Client: My target is a bacterial PIG-L family deacetylase: MLDYPSKAVKDGSDKRPVEDIVKILRATTPEVVYTHNLTDKHDTHIGVTLKVIEAIRSLPATERPQALYGCEVWRDLDWMVDTDKVAFDCSAHENLQAALLGVFDSQIAGGKRYDLATLGRRRAHATYHASHATDLTTGISFAMDLTPLIDDEERDVADFAQELIRRFASDVAVRIGKLR

My starting minibinder is: GKKVKHIIIYISDKDSPLANTSISVDSSLVPQLIPALFFASDDDDDDDDARLSVVKVYEDDDS

Folding the sequences together gives this model.
Amino acid sequence: MLDYPSKAVKDGSDKRPVEDIVKILRATTPEVVYTHNLTDKHDTHIGVTLKVIEAIRSLPATERPQALYGCEVWRDLDWMVDTDKVAFDCSAHENLQAALLGVFDSQIAGGKRYDLATLGRRRAHATYHASHATDLTTGISFAMDLTPLIDDEERDVADFAQELIRRFASDVAVRIGKLR
Amino acid sequence: GKKVKHIIIYISDKDSPLANTSISVDSSLVPQLIPALFFASDDDDDDDDARLSVVKVYEDDDS
């Protein structure tokens, strides 16, 4: 069980969250781990991702999950070039998704409709993800594939995130350059 | 027995009924869980009500 506050997660020197994540990983040996992404706009979200990466890296390679995904939360991942993002089909059981979001009434009644915003983002991704094609799904959630960071513990986390950004910047520059 | 296939590690509201729980579902349903679990507050990092949480997704492998 985890129960650490935001400040513990944001503290690079606090190893207690990492130690507890390691215990969970050893007890359960999951195939896939999902967490936040490295380009989110909240420090706490990025802090969680860093703790998860550190915990997985401390395991022997044979005990690591096969995949790690950094899911979109506040900052979406639509900005990433299409070959870099992972797309999850969220079309099944749309009413169940709405019901689960409705459980957090305090987050809705406070004047922000995060339930509608979350579902709206998933719906928008389903249409805009592939230009010139008909919709194959009614909802998509994007993720950053963080698996290279747990396959090679020498890979710098900040450099990995910057490479994703550089690929987007390069795509823009190439398009502008060829159209001038 | 049941076998954990997927784990979700995220920040949640401390009063979330889904925080630090185990769910027995087909792993193909994990994408439907992500929008509800990653339901974040609307403010920055100083929310005292936020907690690091885990959801374990089990699949039955009884035969």
């Amino acid at each position: 069980m985890l129960d650490y506050p935001s400040k513990a997660v944001k503290d690079g020197s606090d190893k207690r969250p990492v130690e507890d994540i390691v215990k969970i990983l050893r007890a359960t040996t999951p195939e896939v781990v999902y967490t936040h992404n490295l380009t989110d706009k909240h420090d706490t979200h990025i802090g969680v991702t860093l703790k998860v990466i550190e915990a997985i890296r401390s395991l022997p390679a044979t005990e690591r999950p096969q995949a790690l995904y950094g899911c979109e939360v506040w900052r979406d991942l639509d900005w990433m070039v299409d070959t870099d993002k992972v797309a999850f089909d969220c079309s099944a059981h749309e009413n169940l998704q709405a019901a689960l979001l409705g459980v957090f009434d305090s987050q809705i009644a406070g004047g922000k409709r995060y339930d509608l915003a979350t579902l709206g983002r998933r719906r928008a991704h389903a249409t805009y993800h592939a230009s010139h094609a008909t919709d194959l799904t009614t909802g998509i959630s994007f993720a950053m594939d963080l698996t290279p960071l747990i396959d090679d513990e020498e890979r710098d986390v900040a450099d990995f995130a910057q490479e994703l950004i550089r690929r987007f910047a390069s795509d823009v520059a190439v398009r502008i350059g060829k159209l001038r | 027995g049941k076998k954990v296939k997927h784990i979700i590690i995220y920040i949640s509201d401390k009063d979330s009924p889904l925080a630090n729980t185990s769910i027995s579902v087909d792993s193909s349903l994990v994408p439907q869980l992500i929008p509800a679990l990653f339901f974040a507050s609307d403010d920055d990092d100083d929310d005292d009500d936020a907690r690091l949480s885990v959801v374990k997704v089990y699949e039955d492998d009884d035969s």

Where do they meet?

Consultant: The binder's first strand pairs with the target's strand around V32 and Y34. Its helix lies between target H36, V73, F104 and R122, and its third strand runs beside target L2 to Y4. All structures and binding outcomes here are computed from modeled complexes, not measured.

Client: Following P35E, how does the binder compare with the start?

Consultant: It is predicted to bind better, and becomes the template for further replacements. Proline in the binder's helix rests against target T118 and R122. Glutamate keeps those contacts, forms a salt bridge with R122 and hydrogen bonds to S141. These polar partners probably outweigh the like charge of nearby target E72.

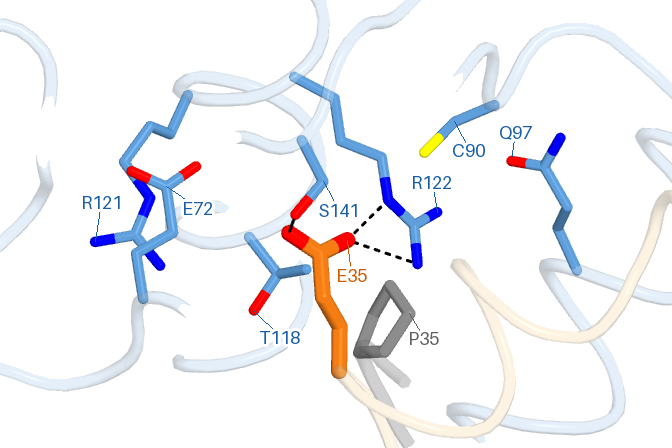
P35E near target E72, R122 and S141, with the old side chain gray, the new one orange and target residues blue. Here and below, any dashes link polar atoms that lie close in one sampled model; the text follows the consensus of the predictions, so the two can differ.

Client: With A40D, does the binder become less sticky toward the target?

Consultant: No, it is predicted to be about equally sticky, so the template stands. This helix alanine only grazes target Q107. Aspartate adds a backbone hydrogen bond there and touches target F104, without evident benefit.

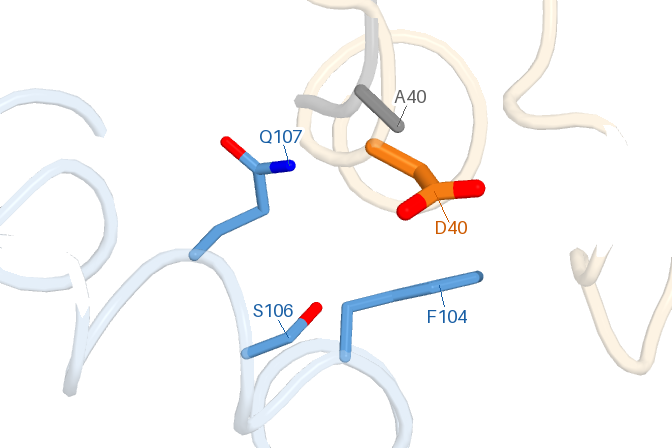
A40D beside target F104 and Q107.

Client: Do I7V, L18I, L29F and E35Q together make the binder less effective?

Consultant: No, predicted binding is similar, and none is kept. Strand V7 loses target T28, loop I18 sits closer against target F104, and helix F29 adds target Q97 and L100. Binder Q35 gives up the salt bridge but still hydrogen bonds to target S141. Either that charge is dispensable or the other replacements compensate.

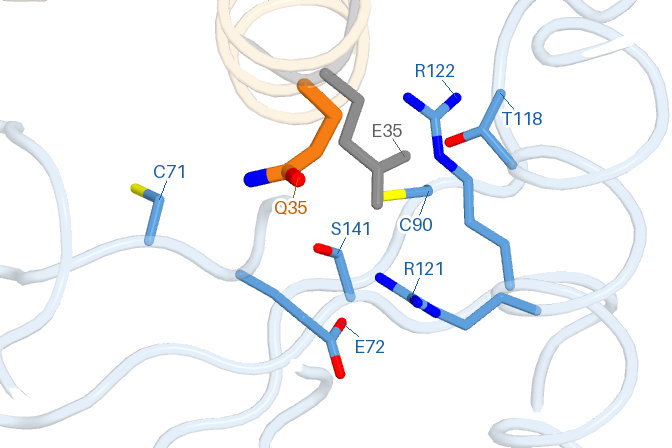
E35Q among target T118, R122 and S141.

Client: Would R51K strengthen the binder's grip?

Consultant: No, modeled binding stays roughly where it is, as does the template. Lysine in the third strand preserves arginine's salt bridge with target D3, so either positive side chain seems to serve.

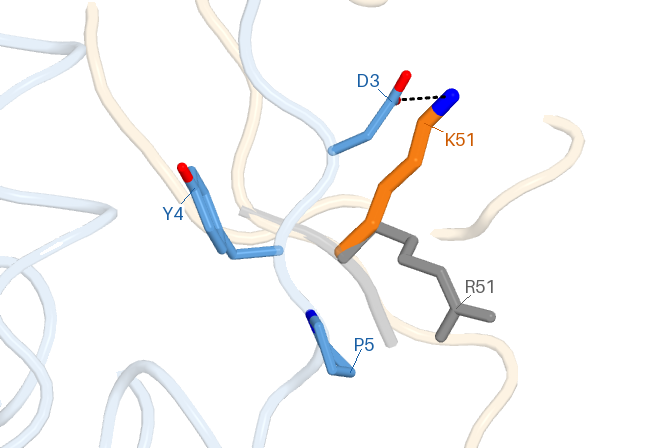
R51K beside target D3, Y4 and P5.

Client: Could I7T weaken the interaction?

Consultant: Yes, it is predicted to weaken it greatly, and is dropped. Isoleucine in the first strand lies against target T28 and P30 while its backbone pairs with target V32 and Y34. The threonine design has no reliable modeled placement, so its contacts are unknown. A hydroxyl plausibly suits this largely nonpolar spot poorly.

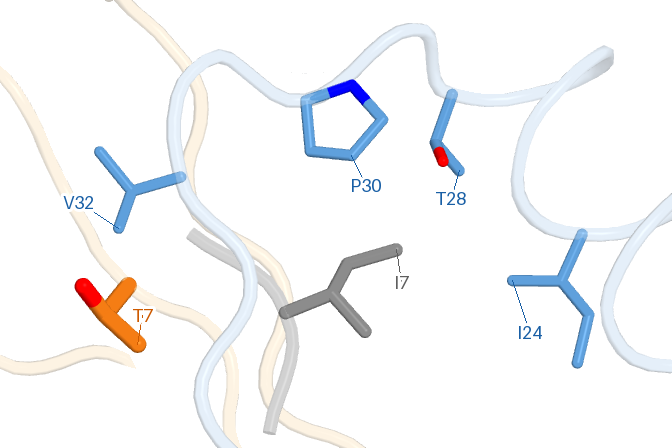
I7T laid onto the earlier design's pose, near target I24, T28, P30 and V32.

Client: How does I7L compare with the template?

Consultant: Predicted binding is comparable, so the template is unchanged. Leucine trades target T28 for I24, keeping P30 and the strand pairing. Nonpolar character appears to matter more here than exact shape.

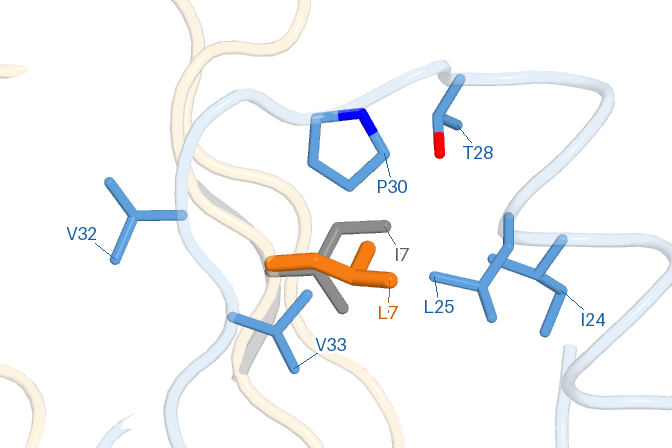
I7L among target I24, T28 and P30.

Client: Is the binder less sticky with F38I?

Consultant: No, it should be about as sticky in the model, and the template stays. The helix phenylalanine touches target T35, H36, C71 and V73. Isoleucine retains only C71 and V73, suggesting that a smaller hydrophobic group suffices.

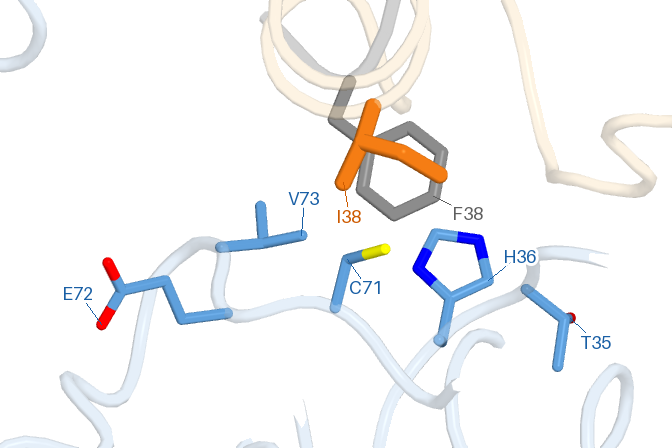
F38I near target T35, H36, C71 and V73.

Client: Do K5I, Q32Y, D43Q and L52Y make it less effective?

Consultant: Yes, far less by prediction, so all are discarded. Strand I5 keeps lysine's backbone pairing, helix Y32 exchanges target R122 for contacts including H93, and loop Q43 loses a marginal touch on target H42. In the third strand, Y52 loses leucine's backbone hydrogen bonds to target D3 and Y4. That is suspicious, but this design cannot isolate a cause.

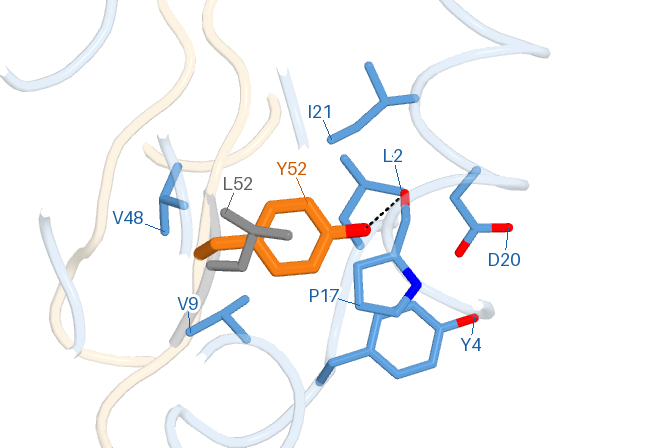
L52Y near target L2, Y4, V9 and P17.

Client: Would F38R tighten the grip?

Consultant: No, it is predicted to loosen it, and is not kept. Arginine hydrogen bonds to the backbone of target E72 but gives up target T35, H36 and C71. It also brings positive charge near target R121. Since isoleucine is tolerated, charge is a likelier problem than the missing ring.

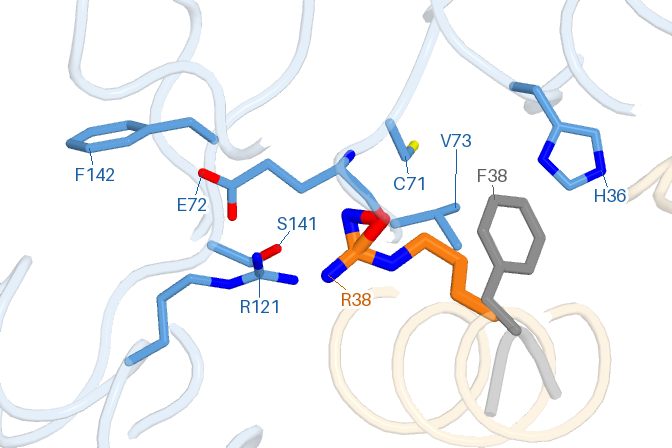
F38R near target E72, V73 and R121.

Client: Could L52Y alone weaken the interaction?

Consultant: Yes, the predicted loss is large, so leucine stays. Leucine nestles among target L2, Y4, V9 and V48. Tyrosine reaches toward target P17, I21 and K51, again losing the backbone pairing, while binder I9 loses target I21. The ring seems too bulky, and could by itself account for the earlier combined loss.

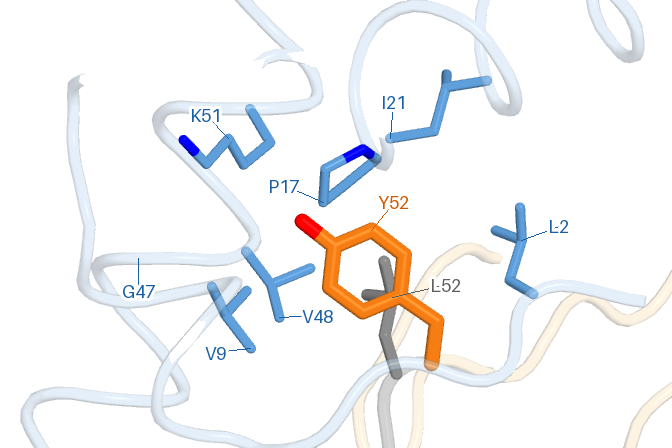
L52Y among target V9, P17, I21, V48 and K51.

Client: How does a design with I7V, V30L, L33F and S53H compare?

Consultant: It is predicted to bind comparably, leaving the template in place. Binder V7 again loses target T28 but holds the strand pairing. In the helix, L30 only brushes target Y34, where valine sits more snugly. Helix F33 and strand H53 remain as marginal as their predecessors, at target L100 and L2 respectively.

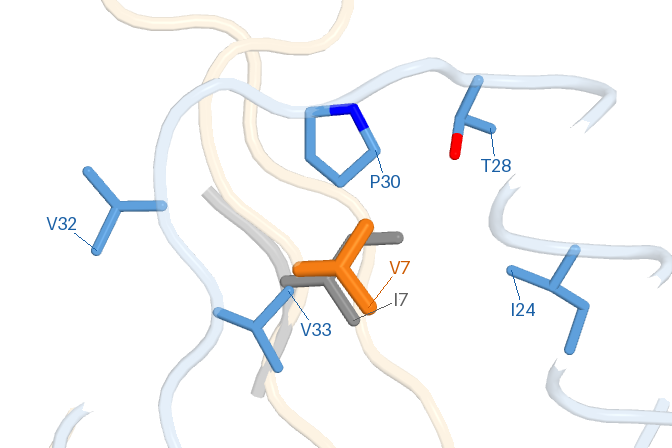
I7V near target T28, P30 and V32.

Client: With Y10F, L18F, I34F and L52M, is it less sticky?

Consultant: Yes, less sticky in the prediction, so none is retained. Strand F10 keeps target H36, loop F18 settles against target L100 and F104, and helix F34 adds target F88. Binder M52 preserves the backbone pairing and extends to target P17 and I21. Elsewhere, binder E35 loses target S141. The added contacts do not explain the decline, and no single replacement can be blamed.

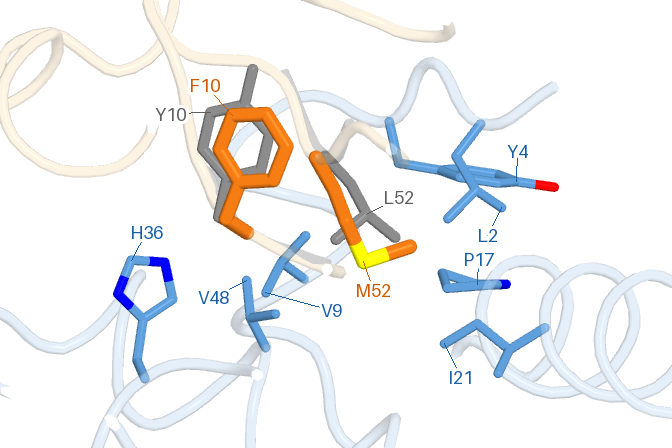
L52M and Y10F near target Y4, V9, I21, H36 and V48.

Client: Do I11P, E35I, F38Y and F39Q make it less effective?

Consultant: Yes, predicted binding is worse, and the template holds. Proline, lacking an amide hydrogen, loses the first strand's backbone bond from position 11 to target H36. In the helix, I35 forfeits the polar bonds to target R122 and S141, Y38 adds a hydrogen bond to target T35's backbone, and Q39 loses target F104 and Q107. Several of these losses could contribute.

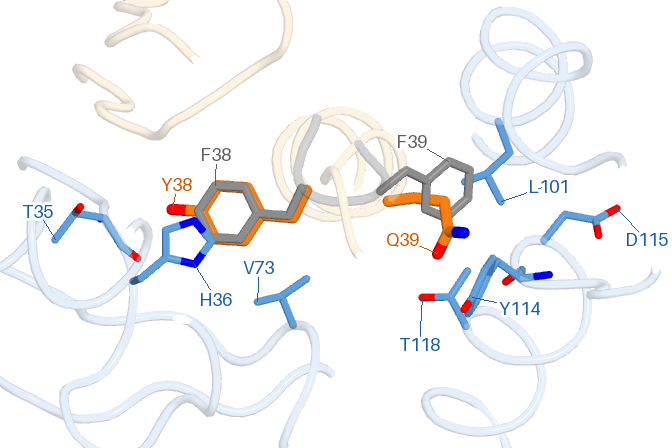
F38Y and F39Q near target T35, H36, L101 and Y114.

Client: Would I7L, S12A, D26P and D42A strengthen the grip?

Consultant: Yes, predicted binding strengthens, and this design becomes the template. Binder L7 again reaches target I24, while strand position 12 has no lasting contact before or after. Loop P26 gains target H93, which aspartate does not engage, and loop A42 remains peripheral. I7L alone is neutral, so the gain probably involves the others, perhaps through a stiffer loop or less negative charge.

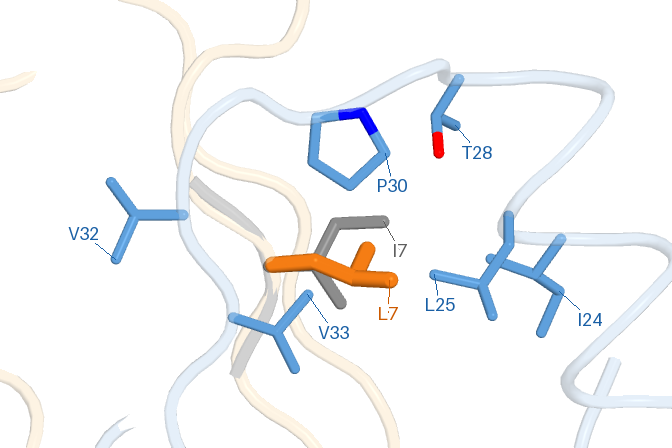
I7L beside target I24, T28 and P30.

Client: Could I11M weaken the interaction?

Consultant: Unlikely; modeled binding stays similar, and it is not adopted. Methionine keeps isoleucine's backbone bond to target H36 and its contacts with target T44 and H45. Reaching target S6 and V48 as well brings no clear advantage.

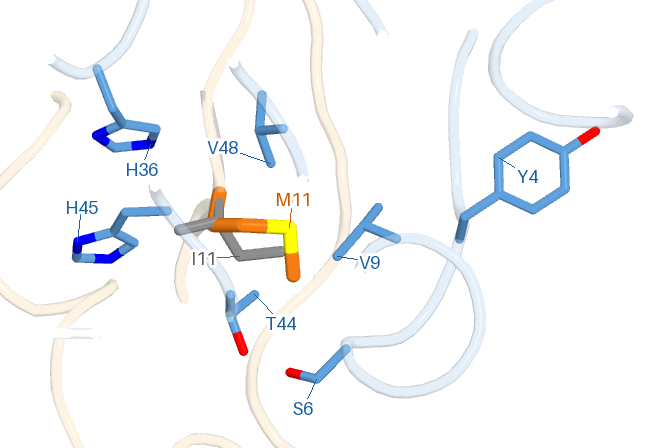
I11M among target S6, H36, T44, H45 and V48.

Client: Which design is best overall?

Consultant: The one carrying I7L, S12A, D26P, P35E and D42A, predicted to bind far better than the start: GKKVKHLIIYIADKDSPLANTSISVPSSLVPQLIEALFFASADDDDDDDARLSVVKVYEDDDS

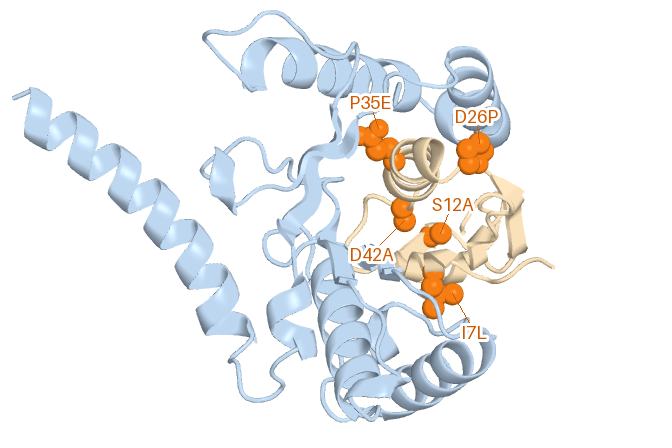
The final complex, with the target pale blue, the binder pale orange and side chains that differ from the start as orange spheres.

Client: What does this target want from a binder?

Consultant: The predictions favor backbone pairing in two places: the binder's first strand along target V32 to H36, and binder position 52 against target D3 and Y4. Among binder side chains, they favor an aliphatic residue at 7, leucine at 52, and a hydrophobic residue such as phenylalanine or isoleucine at 38. Glutamate suits 35, facing target R122 and S141, and either arginine or lysine suits 51, facing target D3. Alanine at 12 and 42 with proline at 26 is supported only as a group, alongside leucine at 7.

They argue against threonine at 7, arginine at 38 and tyrosine at 52 and, less certainly, against proline at 11. Extra contacts alone are a poor guide, especially when a larger side chain costs the binder its strand pairing.